# Design review of a minibinder against a Chryseobacterium DUF393 domain-containing protein

The target, a DUF393 domain-containing protein from Chryseobacterium: MKTLKNHTLIYDNECPMCNIYSKGFTKFGMLDENGREAFTEISAAHRSIIDFNRAKNEIALIDHHKNKAVYGLGSLLLIIGNSFLYSKEQSG

The starting binder, 66 residues long: SEEEQKALKFAAMVLQHATAGIPVPELSEELQRVRRVVAERGGESVREILAAEPPPTEAEFERVLQ

Computed backbone of the complex, before any changes:
Amino acid sequence: MKTLKNHTLIYDNECPMCNIYSKGFTKFGMLDENGREAFTEISAAHRSIIDFNRAKNEIALIDHHKNKAVYGLGSLLLIIGNSFLYSKEQSG
Amino acid sequence: SEEEQKALKFAAMVLQHATAGIPVPELSEELQRVRRVVAERGGESVREILAAEPPPTEAEFERVLQ
């Protein structure tokens, strides 16, 4: 299992299931311990990266290497996929 | 490992809850691939979560987070 690093999950702390997803991802080692941030406490740097209207309605995941975000199911897929999909197959 | 199993069970719960009401063939290919890997690594208990007809409830999630 691989922990996703250099990403920040932006979640609505007033959405029970969004809160649950974000807590679980951190608790079970799929996301870095410092890899989640409540939307209502979002930093100015992170706010400049996200689409505010989407992030209000969907979980958002910031990729700090690319300075871009993905949203909704894309965020969940990236986290879960990173944890359990191995790297590209190495050719001998 | 027991820790990886807990992570796989949580991942299965999230996948089933987030895709509730969408038949598996209608999911994106990437989502189907991730779902398949989680089921393969997680075994029967994880496959049962992914096959559960009502998705996990908030209470079930809360118990896992305790």

The site is mostly helical and hydrophobic. One side presents the target's M17, I20, Y21, G24, F25 and F28, with K23 and K27 nearby, while the other presents its L76, L77, I80, G81, F84 and L85. Binder helix 1 reaches both sides, helix 2 lies along the target's L77 to L85 stretch, and helix 4 meets its M17 to F28 stretch.

All structures and binding outcomes here come from computed predictions of the interface, not from measurement. Each round changes the running best, initially the starting binder, and every changed position belongs to the binder.

## Helix 4 and the surface around target I20

Round 1 changes F to E at position 61 and E to Q at position 62. The predicted effect on binding is detrimental. In helix 4, F61 rests against the target's M17, I20 and Y21, whereas E61 reaches only M17 and I20. Binder Q62 touches target I20 just as E62 does. Trading an aromatic ring for a charge on a hydrophobic patch is a plausible cost, though the two changes are not separated. Both are dropped.

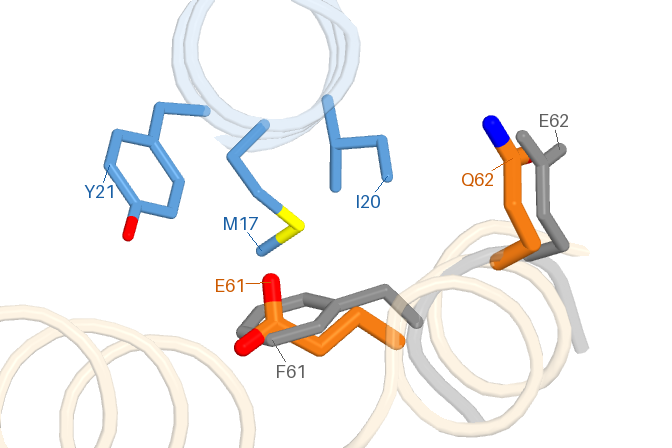
F to E at position 61 and E to Q at position 62 beside target M17, I20 and Y21, with old side chains gray, new ones orange and target residues blue. Dashes in these pictures mark polar contacts in a single prediction; the discussion ignores those that don't recur across predictions.

Round 2 changes F to W at position 10 and L to V at position 65. Think of the pair as neutral for predicted binding. On helix 1, W10 keeps the phenylalanine's contacts with target Y21, G24, F25 and F28 and adds I20, suggesting room for a larger ring. On helix 4, V65 loses target I20, stays against K23 and gains a backbone hydrogen bond to K27. The starting binder remains the running best.

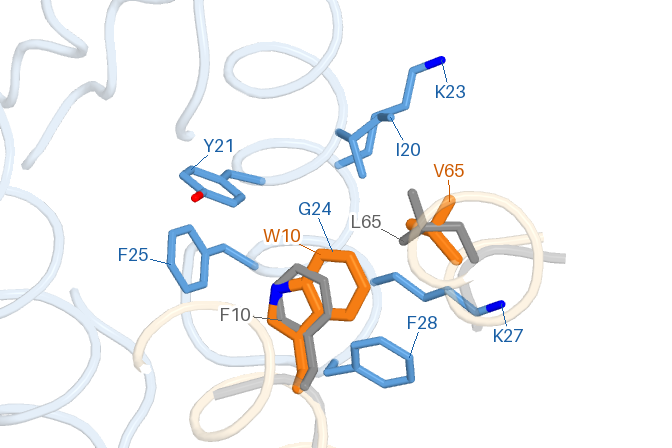
F to W at position 10 and L to V at position 65, with target I20, Y21, K23, G24, F25, K27 and F28.

Round 3 changes R to I at position 41 and L to H at position 65. The variant's computed affinity comes out behind the running best. On helix 2, I41 still touches target F84 but cannot make arginine's hydrogen bond to that residue's backbone. Binder H65 exchanges target I20 for K27, much as valine does in the neutral round 2, so the missing hydrogen bond is the likelier cause. Neither change is kept.

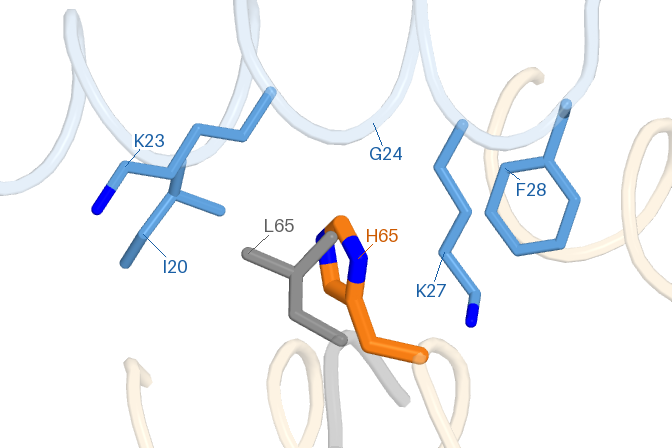
L to H at position 65, with target I20, K23, G24, K27 and F28.

Round 4 changes A to N at position 18 and E to R at position 58. The variant is predicted to bind about as well as the running best. On helix 1, A18 only grazes the target, while N18 hydrogen-bonds to its Y21 and rests against L73. On helix 4, R58 contacts target P16 and M17, where E58 contacts M17 and I20. The added hydrogen bond brings no net gain in this pairing, and the running best stands.

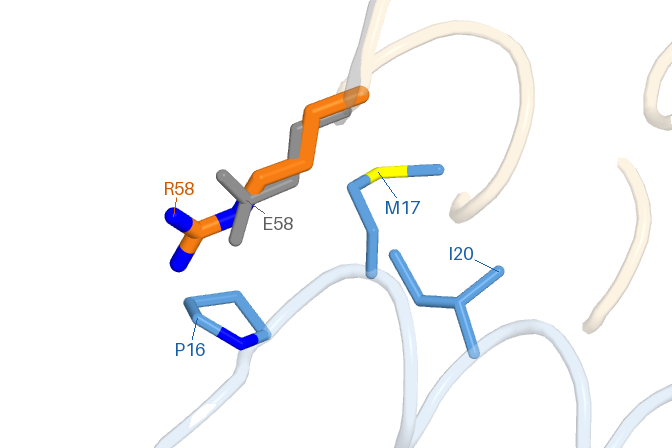
E to R at position 58, with target P16, M17 and I20.

## Helices 1 and 2, from target Y21 to F84

Round 5 changes H to W at position 17 and R to Y at position 41. With both in the sequence, affinity is expected to be lower. Binder W17, on helix 1, lies against target M17 and Y21 but lacks histidine's hydrogen bond to Y21. Binder Y41 likewise touches target F84 without bonding to its backbone. Aromatic bulk seems a poor substitute for these polar links, although either change could carry the cost. Both are dropped.

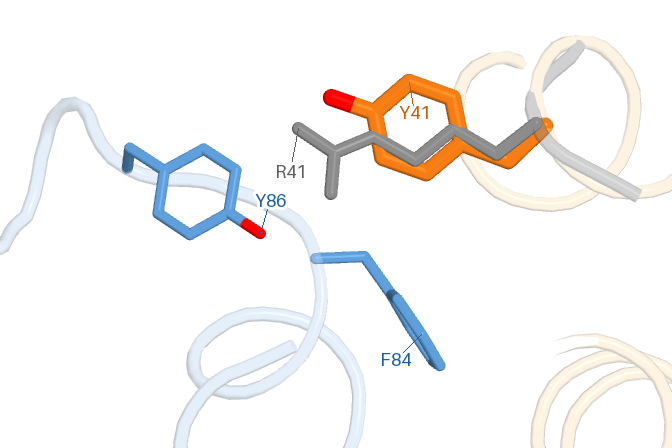
R to Y at position 41, with target F84 and Y86.

Round 6 changes L to A at position 31 and S to R at position 45. The modelled effect on binding is favorable. On helix 2, A31 touches target L77 as leucine does, and position 45, on helix 3, has no consistent target contact before or after. Elsewhere, binder T19 gains target L73 and binder F61 loses target Y21. The smaller side chain may let the helices settle differently, but the contacts do not clearly explain the gain. Both changes enter the running best.

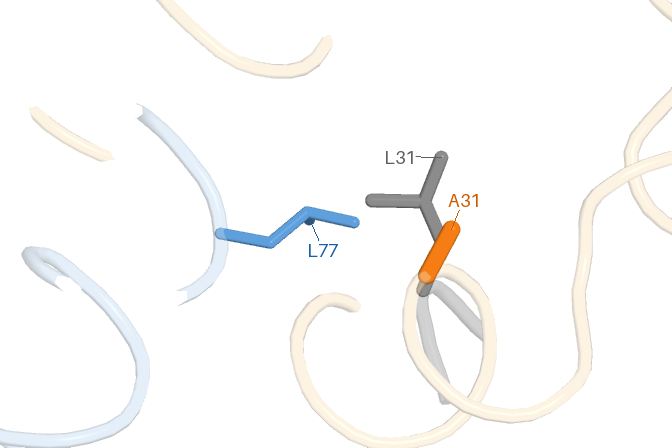
L to A at position 31, with target L77.

Round 7 changes F to D at position 10 and V to H at position 14. Think of this as a large downgrade to predicted binding. In the running best, F10 nestles among target I20, Y21, G24, F25, F28 and M30, and V14, also on helix 1, bridges target Y21 and I80. The variant cannot be placed reliably, so its contacts are unknown. A charge and a bulkier polar ring probably suit these hydrophobic surroundings poorly. Neither is kept.

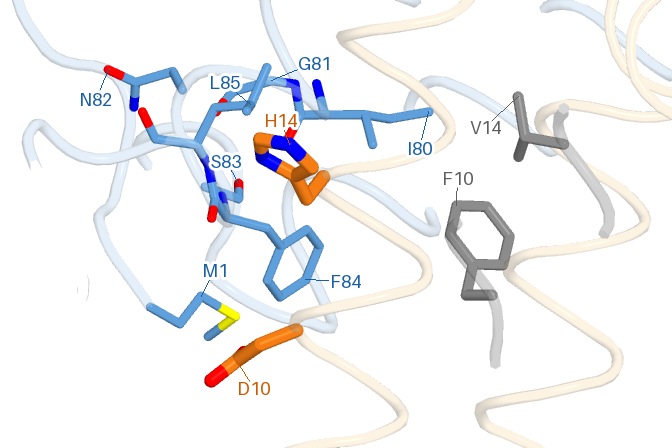
F to D at position 10 and V to H at position 14, overlaid on the earlier design's pose, with target M1 and I80 through L85.

Round 8 changes L to Y at position 15 and L to V at position 65. Set against the running best, computed affinity comes out about even. On helix 1, Y15 contacts target L77 in place of I80, and binder V14 also loses target I80. Binder V65 again leaves target I20 and forms a backbone hydrogen bond to K27, now touching G24 as well as K23. The rearrangement appears tolerated but is not carried forward.

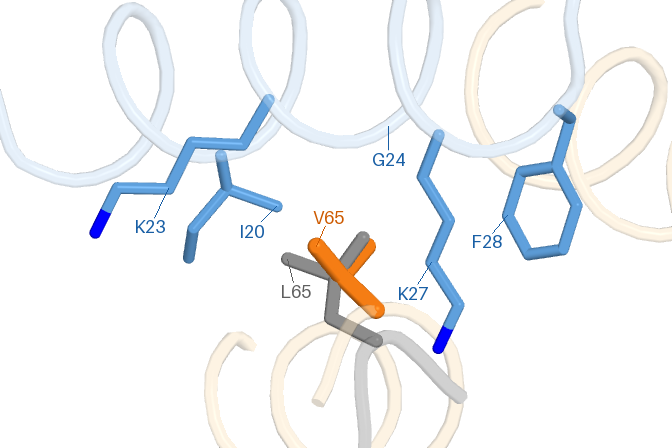
L to V at position 65, with target I20, K23, G24, K27 and F28.

## Helix 2 along target L77 to L85

Round 9 changes V to A at position 37 and E to D at position 53. The prediction is for a roughly equal binder. On helix 2, the shorter A37 keeps target L85 but no longer reaches F84, while loop position 53 makes no lasting target contact with either side chain. Valine's contact with target F84 therefore looks dispensable. The running best stays as it is.

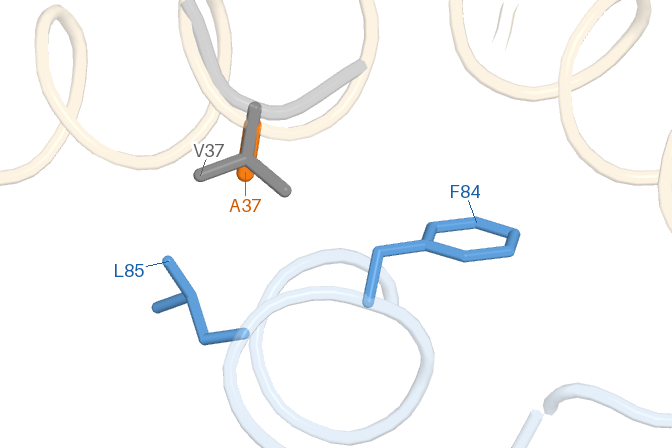
V to A at position 37, with target F84 and L85.

Round 10 changes E to R at position 30 and V to I at position 34. Once these are in helix 2, predicted affinity is higher. Binder I34 retains valine's contacts with target L77, I80 and G81 and extends to L85. Binder E30 rests on target L77, whereas R30 only brushes L77 and L78. Isoleucine's extra carbon may fill the hydrophobic surface better, though the charge reversal could also contribute. Both changes join the running best.

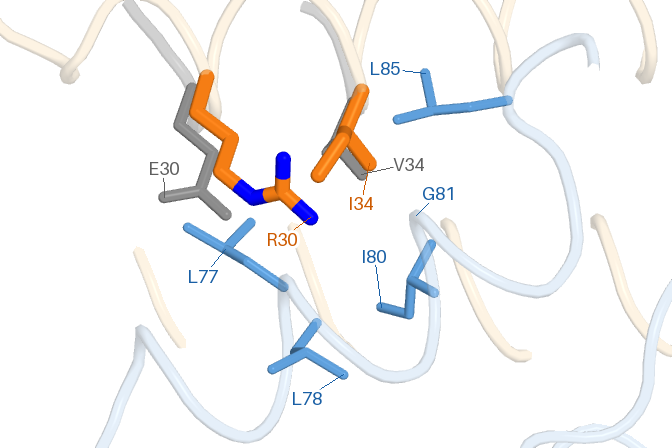
V to I at position 34 and E to R at position 30, with target L77, L78, I80, G81 and L85.

## The middle of the site, around target Y21, F25 and I80

Round 11 changes V to K at position 14 and A to W at position 31. The computed effect on binding is strongly detrimental. Beforehand, binder V14 sits among target Y21, L76 and I80, and binder A31 meets target L77. Afterwards, no dependable binding arrangement emerges. Lysine, like histidine in round 7, may be too large and polar for position 14, and tryptophan may crowd position 31. Both are discarded.

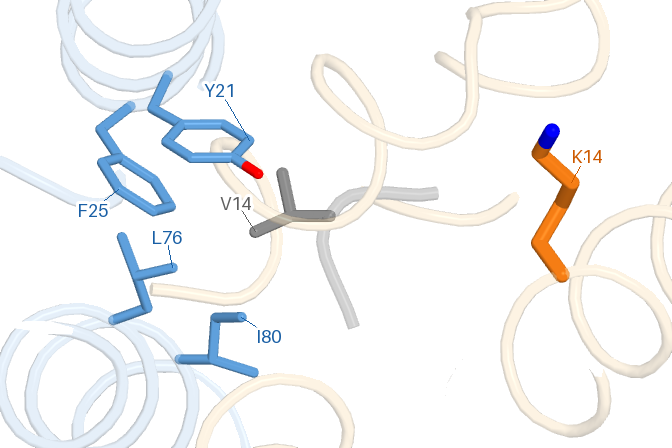
V to K at position 14, overlaid on the earlier design's pose, with target Y21, F25, L76 and I80.

Round 12 changes F to P at position 10 and E to D at position 58. This amounts to a large downgrade in modelled binding. The variant's position on the target is uncertain, leaving only the old contacts to interpret. Proline removes the ring that lies against target Y21, F25 and F28, and it tends to disrupt helices. That seems more serious than shortening binder E58 beside target M17 and I20, although the round cannot separate them. Neither change is kept.

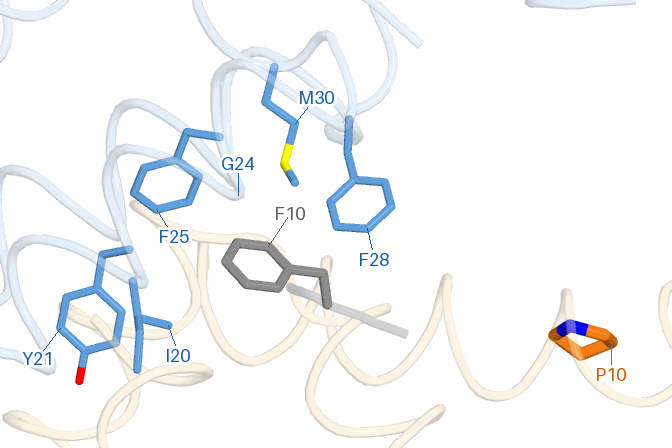
F to P at position 10, overlaid on the earlier design's pose, with target I20, Y21, G24, F25, F28 and M30.

Round 13 changes A to F at position 7 and F to Q at position 10. Predicted affinity comes out far behind the running best. On helix 1, A7 touches target M1 and F84 while F10 occupies the aromatic patch, but the variant yields no trustworthy complex. Glutamine is uncharged and suits a helix, which points to the lost ring as the thread shared with rounds 7 and 12. Crowding at position 7 may also matter. The pair is dropped.

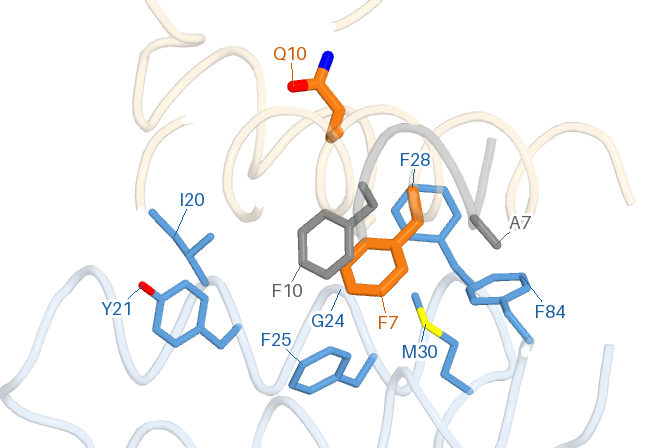
A to F at position 7 and F to Q at position 10, overlaid on the earlier design's pose, with target I20, Y21, G24, F25, F28, M30 and F84.

## The patch at target M17 and Y21

Round 14 changes E to F at position 40 and F to M at position 61. Versus the running best, the variant is predicted to be the weaker binder. Position 40, on helix 2, has no stable target contact in either form. Binder M61 keeps target M17 and I20 and adds Y21, so the contacts alone do not explain the loss. Together with round 1, the result suggests a preference for a rigid ring at position 61. Neither change is kept.

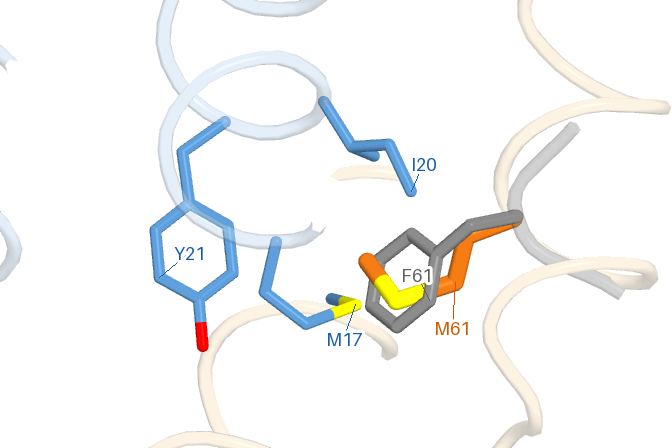
F to M at position 61, with target M17, I20 and Y21.

Round 15 changes L to W at position 15 and H to F at position 17. With these in place, modelled affinity is lower. Binder L15 rests against target I80, but the larger W15 merely skims L77 and I80. Binder F17 keeps target M17 and loses the hydrogen bond to Y21. Binder F10 also loses target Y21 and M30, and binder A31 loses target L77, suggesting a wider disturbance of the fit. The running best is retained.

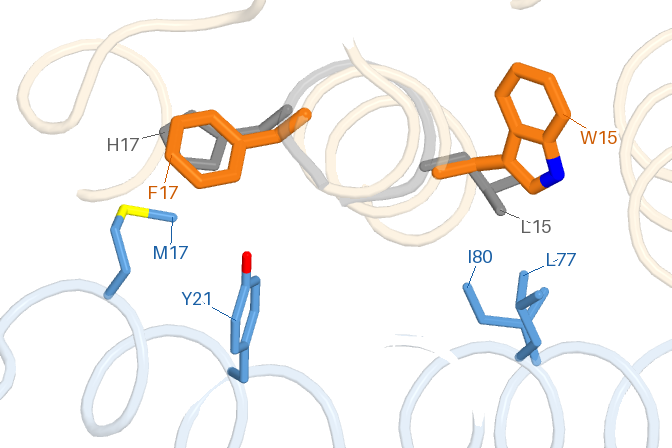
H to F at position 17 and L to W at position 15, with target M17, Y21, L77 and I80.

Round 16 changes V to T at position 14 and H to S at position 17. The predicted effect on binding is about neutral. Binder T14, close to valine in shape, keeps target Y21 and I80 while losing L76. Binder S17 gives up target M17 but preserves the hydrogen bond to Y21. Rounds 5 and 15 do the reverse and fare worse, so that bond may be what matters at position 17. The changes are not carried forward.

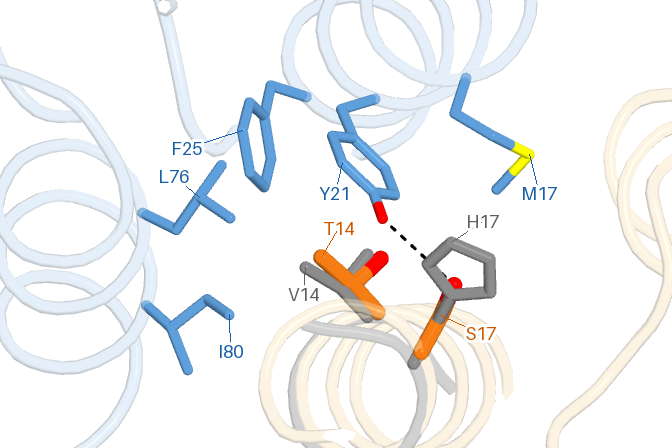
V to T at position 14 and H to S at position 17, with target M17, Y21, F25, L76 and I80.

## The whole interface

The overall best design comes from round 10: SEEEQKALKFAAMVLQHATAGIPVPELSERAQRIRRVVAERGGERVREILAAEPPPTEAEFERVLQ

It carries E to R at position 30, L to A at position 31, V to I at position 34 and S to R at position 45. It is predicted to bind far better than the starting binder, with a confidently modelled interface.

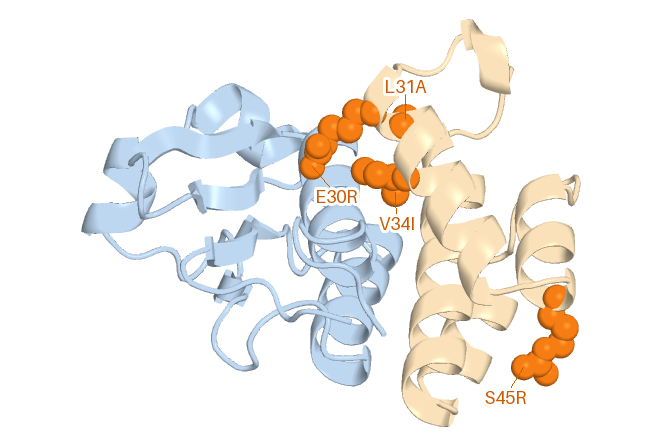
The final complex, with the target pale blue, the binder pale orange and side chains that differ from the start as orange spheres.

Because every round pairs two changes, preferences at single positions remain inferences. The predictions most clearly favor an aromatic residue, F or W, at binder position 10, against target Y21, G24, F25 and F28. Beside it, they favor a compact branched residue, V or T, at position 14, between target Y21 and I80. Around this core, they favor a hydrogen-bonding H or S at position 17 for target Y21, R at position 41 for the backbone of target F84, and F at position 61 over target M17 and I20. On binder helix 2, A31 is favored together with R45 on helix 3, and I34 together with R30.

Binder positions 18, 37, 58 and 65 show some latitude. The predictions argue against removing the ring at position 10 or 61, placing a large polar or charged residue at position 14, putting tryptophan at position 15 or 31, and trading the hydrogen bonds at positions 17 and 41 for hydrophobic bulk.